# Shaping a Nanobody for a Colicin Immunity Protein

The target is a colicin immunity protein from an unclassified *Pseudomonas*; the sequence shown may be one domain of it. Proteins of this family protect bacteria from a matching toxin. The binder is a nanobody, a single antibody domain that makes most of its contacts through three loops, CDR1 to CDR3. Structures and changes in binding alike are computed estimates, not laboratory measurements.

Target sequence: MKVENEIIKLEGAQLIDALCEIEYIMISLREMGRYYYQNVQSPPTDETHLEYALETTRFIDENLIFDRLNKVRAILSAPFNSELGDDDMDDIERAIETVKFWSKPGD

Starting binder sequence: QVQLVESGGGLVQAGGSLRLSCAASGFPVHRNDVYWYRQAPGKEREWVAAIMAFRSITEYADSVKGRFTISRDNAKNTVYLQMNSLKPEDTAVYYCYVLALDEYWGQGTQVTVSA

Co-folded model of the target and the binder:
């Protein structure tokens, strides 16, 4: 970790913009789960599960969730010094190298 | 301030190869997902390939998988698209694209594949 990257200064307004994107996603996912499993159909049926899955997919696609997460990532990463080390990585790349992600079934 | 500049397009015979470059300025290219899109005359712009931020995870449209390779040189702040086994249907203007705080498109580079 480069010394200048040990403490990062961010303008509060930019940080609030990132937090607002996160809050939109978090509340929306929570409200969809509550609607389908706690308030509209009890007990849940196979149809309820399918409707929730379809709505979640629509939410992700239609409300630009990927773009919102890209904005959060851009805000959080921008103040880091991006100088490459001997391994051709900056400090952020090296730190997140081990983050796990989804693999398709059978991989 | 942020700029993307494509280069490397041209005329090539079917079965041939070209390497496109997308030179980025104003931001570190490895901190953003970088996409290649293409647009043939009279058609909608379509996604071709992507290389993910930070980790060099790559994705390809089915129509180019196995023929095209996207790569990134972080030191040169440049993303490449190696296009092999080119077909006439690959004829298009090729654009690089980044979505960060805003959308950024390059000017495009023409690729023409003759039969």

## The site

Residues are numbered sequentially along each chain shown. The target's site combines helical residues (D67 to S77, and I92 to E97) with nearby loops and a tail ending near F101. It mixes acidic side chains (D67, D90, E93), basic ones (K71, R73) and greasy ones (A74, I75, I92, I96, F101).

In the starting model, the binder's CDR1 spans the target's S82, D90 and R73. CDR2 covers I92, I96 and F101, and CDR3 rests on D67, A74 and I75. Each design below changes the best design so far, and its substitutions are kept only if it takes that place.

## The S82 corner and the F101 tail

The first design carried P28S and R55H. In CDR1, P28 packed against the target's S82. In CDR2, the side chain of R55 hydrogen-bonded to the backbone of I96, E97 and V99 and lay against F101.

With P28S and R55H, binding was predicted to weaken, so the starting binder remained the best design so far. S28 made only slight contact with S82, and H55 only grazed I96, E97 and F101. The shorter histidine probably could not replace arginine's reach and charge, though the pair does not separate the two effects.

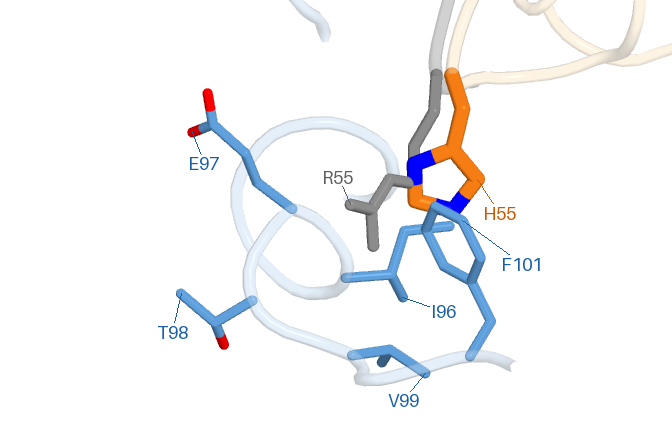
R55H in close-up, with the old side chain in gray, the new one in orange and the target's I96, E97, T98, V99 and F101 in blue. Only one of the repeated predictions is pictured each time, with dashes for its possible hydrogen bonds; the text goes by what most predictions agree on, which may be fewer bonds.

## The D90 and E93 edge

The next design changed two CDR1 neighbors, H30N and R31H. H30 hydrogen-bonded to the target's D90 and packed against D90 and E93. R31 formed a salt bridge with D90, packed on S77, F80 and S82, and hydrogen-bonded to the backbone of S77, F80 and N81.

For the H30N and R31H variant, the predicted affinity improved, and it became the best design so far. N30 hydrogen-bonded to both D90 and E93, while H31 kept a hydrogen bond to D90. Elsewhere, the binder's N74 gained a hydrogen bond to the backbone of D88, and L99 packed on N70. Asparagine's small polar side chain may suit this acidic edge, but the contacts do not fully explain a gain that came despite losing R31's many interactions.

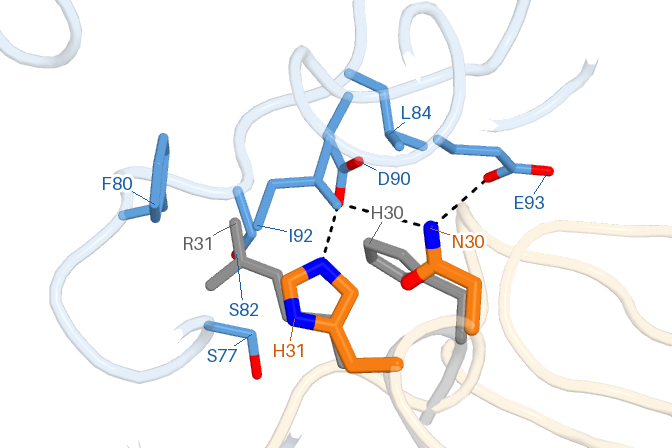
H30N and R31H beside the target's S77, F80, S82, L84, D90, I92 and E93.

## The R73 groove and the tail

F54Y and R55W came next, both in CDR2. F54 packed on the target's R73, I92, E93 and I96. R55 still hydrogen-bonded to the backbone of I96, E97 and V99 and packed on E97 and F101.

Computationally, the binder carrying F54Y and R55W bound unfavorably compared with the best design so far, which was retained. Y54 kept all of F54's contacts. W55 packed on I96, E97, V99 and F101 but made no hydrogen bonds, and the binder's R72 and N74 lost contacts with E93 and the D88 backbone. Tryptophan's broad surface probably did not make up for arginine's charge and hydrogen bonds.

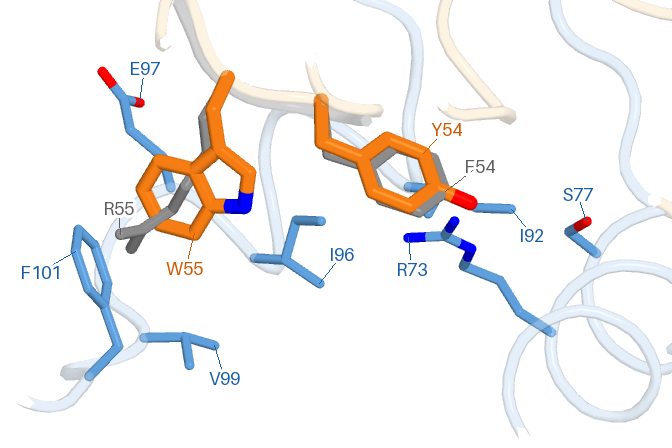
F54Y and R55W beside the target's R73, S77, I92, I96, E97, V99 and F101.

The following design paired N32P with F54Y. N32, in CDR1, only grazed R73; F54 sat in the groove as before.

With N32P and F54Y, binding was predicted to improve, and both substitutions were carried forward. P32 touched R73 as lightly as N32 had, Y54 repeated F54's packing, and the salt bridge between the binder's R72 and E93 was lost. These contacts do not explain the gain, nor do they show which substitution produced it.

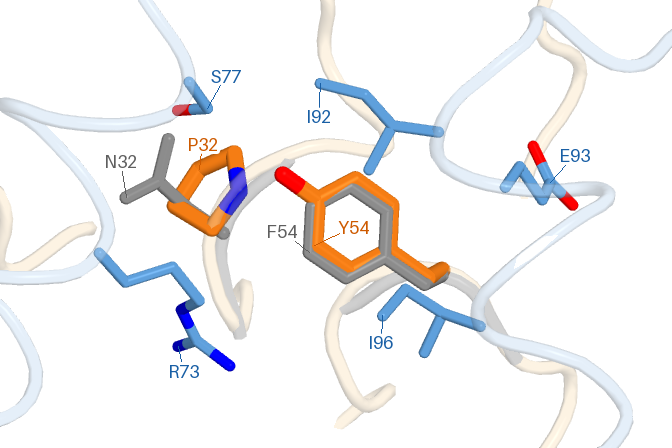
N32P and F54Y beside the target's R73, S77, I92, E93 and I96.

Another design combined Y54F with L101P. Y54 packed on R73, I92, E93 and I96, while L101, in CDR3, packed on A74 and I75.

For the Y54F and L101P variant, the predicted affinity held about steady, so the best design so far was unchanged. F54 kept the same four partners. P101 moved its packing to K71, and the binder's A53 now packed on R73. Both aromatic rings appear to fill the groove similarly, although a small effect from one substitution could be hiding one from the other.

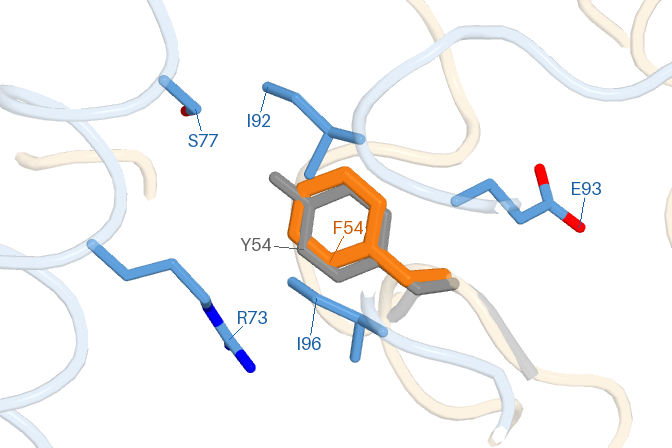
Y54F beside the target's R73, S77, I92, E93 and I96.

D33G and I57M were tried together. D33, in CDR1, formed a salt bridge with R73, and I57, in CDR2, packed on F101.

Computationally, the binder carrying D33G and I57M bound far less favorably than the best design so far, which stayed in place. M57 still packed on F101, but G33 barely met R73. Losing the negative charge opposite R73 is the likelier cause, though I57M was not tested alone.

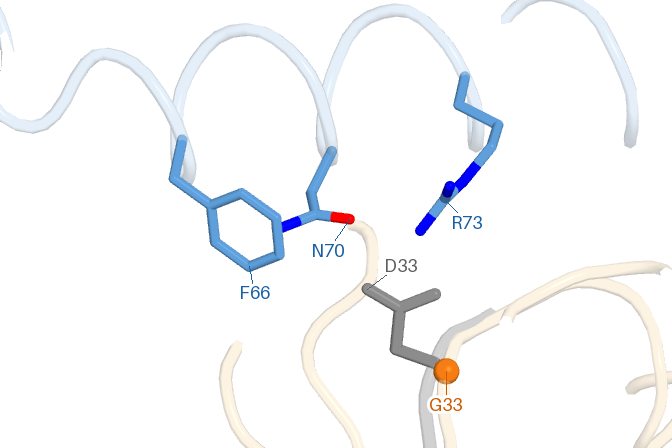
D33G beside the target's F66, N70 and R73.

Three substitutions followed together: H31S, A53Q and R55M. H31 hydrogen-bonded to D90, and A53 lightly touched R73. R55 hydrogen-bonded to the V99 backbone and packed on F101.

With H31S, A53Q and R55M, binding was predicted to weaken greatly, and none was kept. The model did not place this variant reliably, so its new contacts cannot be read. Methionine's lack of charge at position 55 may have contributed.

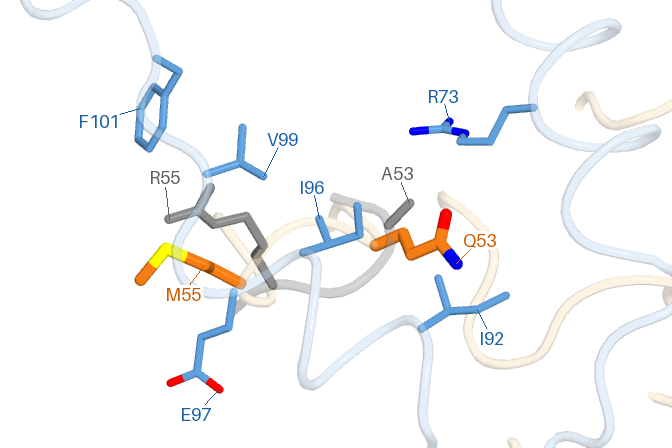
A53Q and R55M, laid onto the earlier design's pose, beside the target's R73, I92, I96, E97, V99 and F101.

## The D67 to I75 helix face

The next design joined A53S to two CDR3 substitutions, L99H and L101F. A53 grazed R73, L99 packed on D67 and N70, and L101 packed on A74 and I75.

For the A53S, L99H and L101F variant, the predicted affinity declined sharply, leaving the best design so far as it was. Yet S53 gained a hydrogen bond to R73, and H99 hydrogen-bonded to D67, packed on it and bonded to N70 through its own backbone. F101 packed on K71 and I75 but not A74. The contacts do not account for so large a loss.

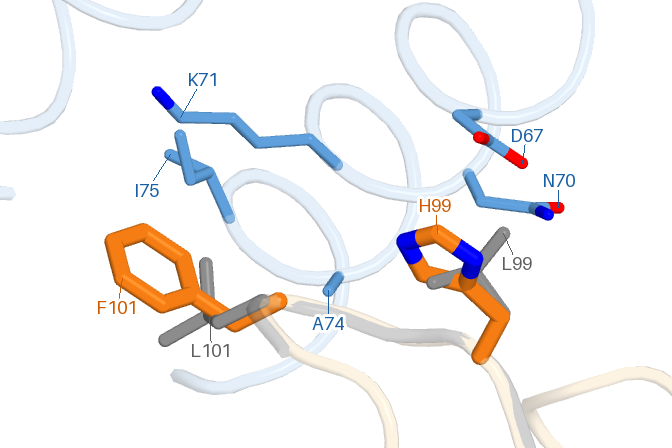
L99H and L101F beside the target's D67, N70, K71, A74 and I75.

D33Y, Y35F and L101R were combined next. D33 paired with R73, Y35 lightly touched F66, and L101 packed on A74 and I75.

Computationally, the binder carrying D33Y, Y35F and L101R bound far less favorably than the best design so far, which was kept. Its placement was too uncertain to assign contacts. Charge offers a plausible reason: Y33 removes R73's acidic partner, and R101 adds a positive charge near K71.

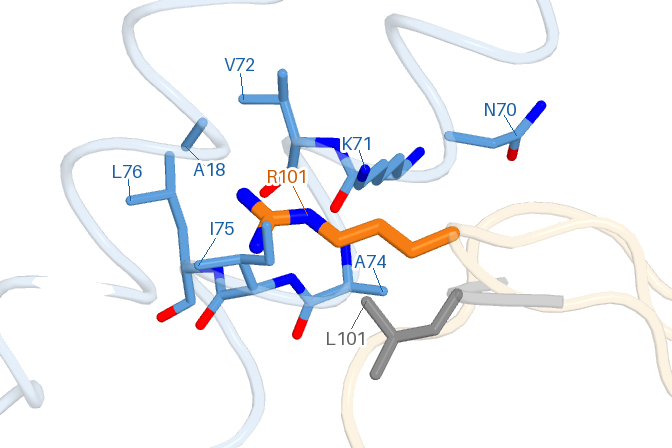
L101R, laid onto the earlier design's pose, beside the target's A18, N70, K71, V72, A74, I75 and L76.

Another design carried S56G in CDR2 with L99N and A100D in CDR3. S56 had no steady contact with the target. L99 packed on D67 and N70, and A100 grazed N70, K71 and A74.

With S56G, L99N and A100D, binding was predicted to improve, and all three substitutions entered the best design so far. N99 hydrogen-bonded to D67 and, through its backbone, to N70. G56 still made no steady contact and D100 still only grazed its neighbors, while the binder's R72 regained its salt bridge with E93. A polar side chain may suit charged D67 better than leucine, but the three effects were not separated.

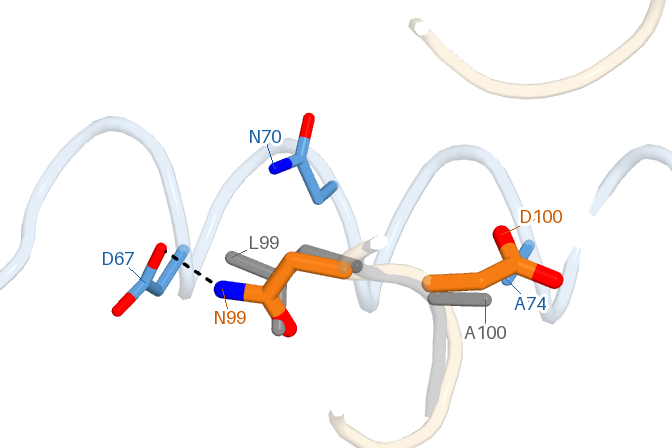
L99N and A100D beside the target's D67, N70 and A74.

## The tail and the D67 end

R55N and N99G were introduced together. R55 packed on I96 and F101 and hydrogen-bonded to the backbone of E97 and V99; N99 held D67 and N70 as just described.

For the R55N and N99G variant, the predicted affinity fell sharply, and neither substitution was retained. N55 made no steady contact, and G99 kept only its backbone hydrogen bond to N70. D100 gained packing on N70 and K71, and L101 moved from A74 to L64, but Y54 lost R73 and R72 lost E93. Shortening both side chains probably cost more than the new packing returned.

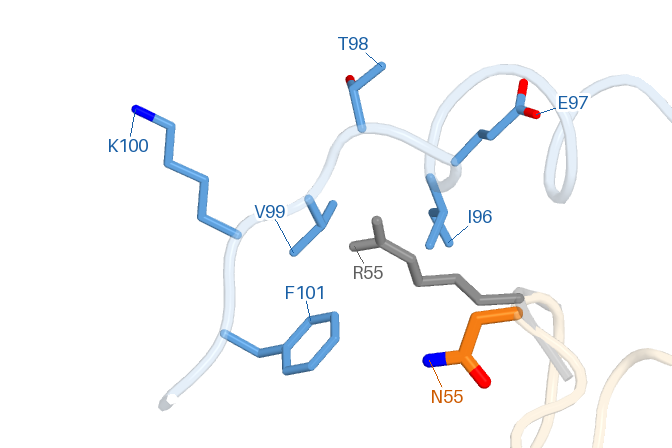
R55N beside the target's I96, E97, T98, V99, K100 and F101.

N30H and N99H formed the next pair. N30 hydrogen-bonded to D90 and E93, and N99 to D67 and N70.

Computationally, the binder carrying N30H and N99H bound far less favorably than the best design so far, which did not change. H30 kept its hydrogen bond to D90 but only packed on E93, and H99 only packed on D67. Y54's packing on R73 and the links from R72 to E93 and from N74 to the D88 backbone also disappeared. The bulkier histidines seem to have replaced useful polar contacts with packing.

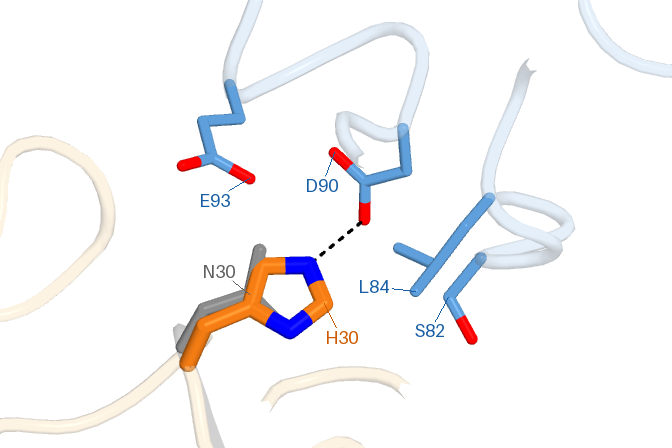
N30H beside the target's S82, L84, D90 and E93.

## The tail and the R73 groove

R55V was combined with L101I. R55 held the tail through packing and backbone hydrogen bonds, and L101 packed on A74 and I75.

With R55V and L101I, binding was predicted to weaken, so the best design so far stood. V55 only brushed I96 and F101, and I101 packed on A74 alone. Valine offers neither arginine's charge nor its hydrogen bonds, a likely part of the loss.

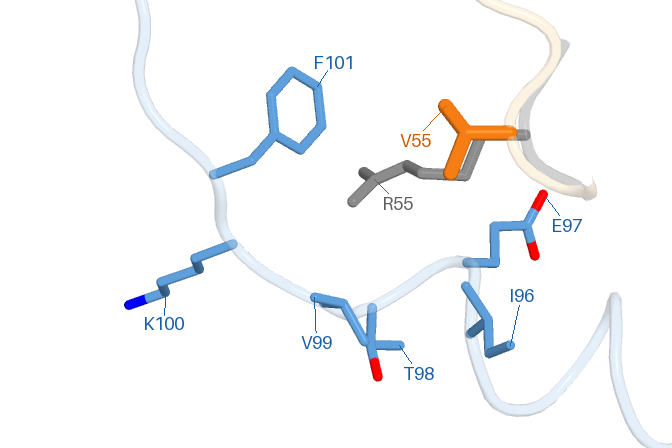
R55V beside the target's I96, E97, T98, V99, K100 and F101.

Y54F and R55A came next, with Y54 in the groove around R73 and R55 on the tail.

For the Y54F and R55A variant, the predicted affinity declined, and neither change was adopted. F54 retained all of Y54's partners, but A55 had no steady contact. The missing arginine side chain is the more likely cause.

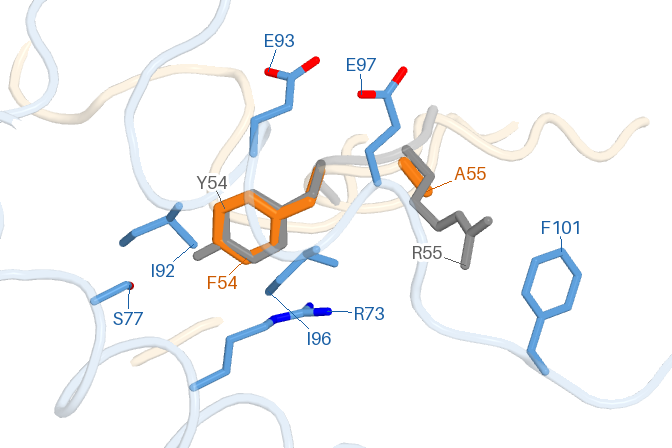
Y54F and R55A beside the target's R73, S77, I92, E93, I96, E97 and F101.

Y54F was then joined by R55N and N99D. The original residues held the groove, the tail and the D67 end, respectively.

Computationally, the binder carrying Y54F, R55N and N99D bound far less favorably than the best design so far, which was left unaltered. F54 again kept its packing, while N55 lost steady contact. D99 hydrogen-bonded to N70 but sat close to D67, where two negative charges would be expected to repel. That may have added to the loss of R55.

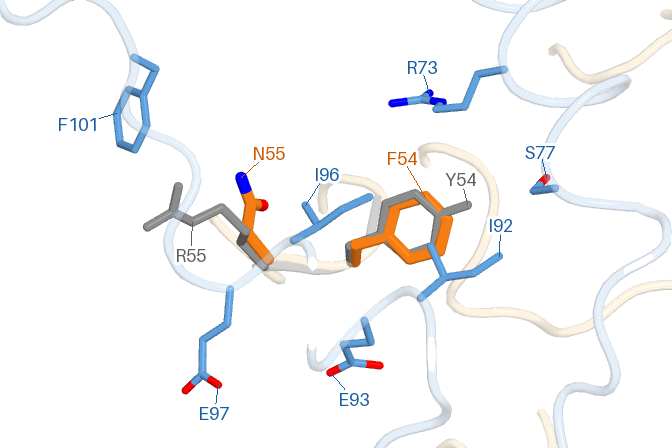
Y54F and R55N beside the target's R73, S77, I92, E93, I96, E97 and F101.

P32F and Y54T were paired next. P32 grazed R73, and Y54 packed on R73, I92, E93 and I96.

With P32F and Y54T, binding was predicted to weaken greatly, and the best design so far was not replaced. F32 packed on A74, H31 on D90 and I92, and L101 on K71, but T54 barely reached I96. Threonine is probably too small, and lacks the aromatic ring, to fill the groove.

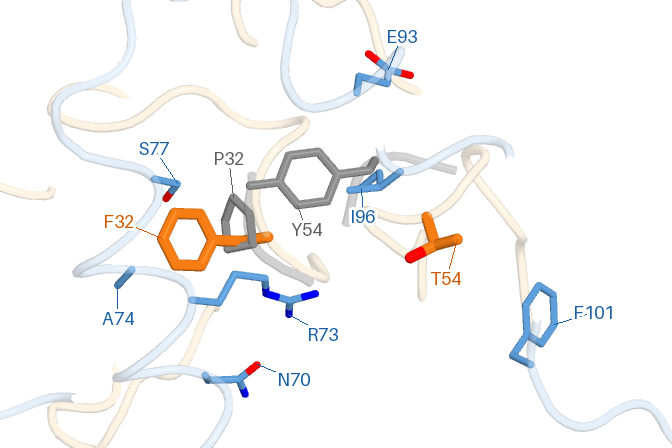
P32F and Y54T beside the target's N70, R73, A74, S77, E93, I96 and F101.

## The complete interface

The overall best design carries H30N, R31H, N32P, F54Y, S56G, L99N and A100D. It is predicted to bind far better than the starting binder, with moderate confidence in the modelled interface.

Final binder sequence: QVQLVESGGGLVQAGGSLRLSCAASGFPVNHPDVYWYRQAPGKEREWVAAIMAYRGITEYADSVKGRFTISRDNAKNTVYLQMNSLKPEDTAVYYCYVNDLDEYWGQGTQVTVSA

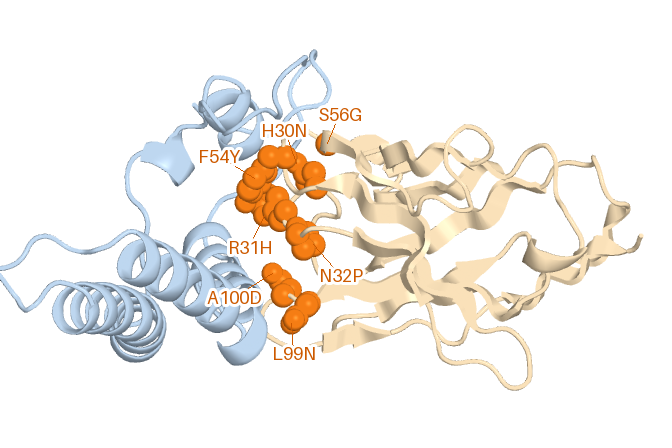
The whole final complex, with the target in pale blue, the binder in pale orange and the side chains that differ from the start as orange spheres.

## What this target wants from a binder

The predictions favor a long, positively charged arginine at position 55, reaching the backbone near E97 and V99 and packing by F101. Histidine, tryptophan, methionine, asparagine, valine and alanine all appeared there in weaker designs, always alongside other changes. They also favor an acidic residue at 33 to pair with the target's R73; glycine and tyrosine both accompanied large predicted losses.

Position 54 calls for an aromatic ring. Phenylalanine and tyrosine made the same contacts, whereas threonine lost most of them. At 99, asparagine suits D67 and N70 in the current best design; glycine, histidine and aspartate accompanied large losses, and aspartate also risks repulsion from D67. At 30 and 31, asparagine and histidine supply hydrogen bonds to the acidic edge.

Position 101 favors a greasy side chain, with leucine the safest choice. Proline was roughly neutral beside Y54F, while phenylalanine, isoleucine and arginine came in weaker combinations. The benefits of P32, G56 and D100 remain unresolved because none was tested alone. Above all, the predictions advise against trading the charged contacts at 33 and 55 for neutral side chains, or shrinking the ring at 54.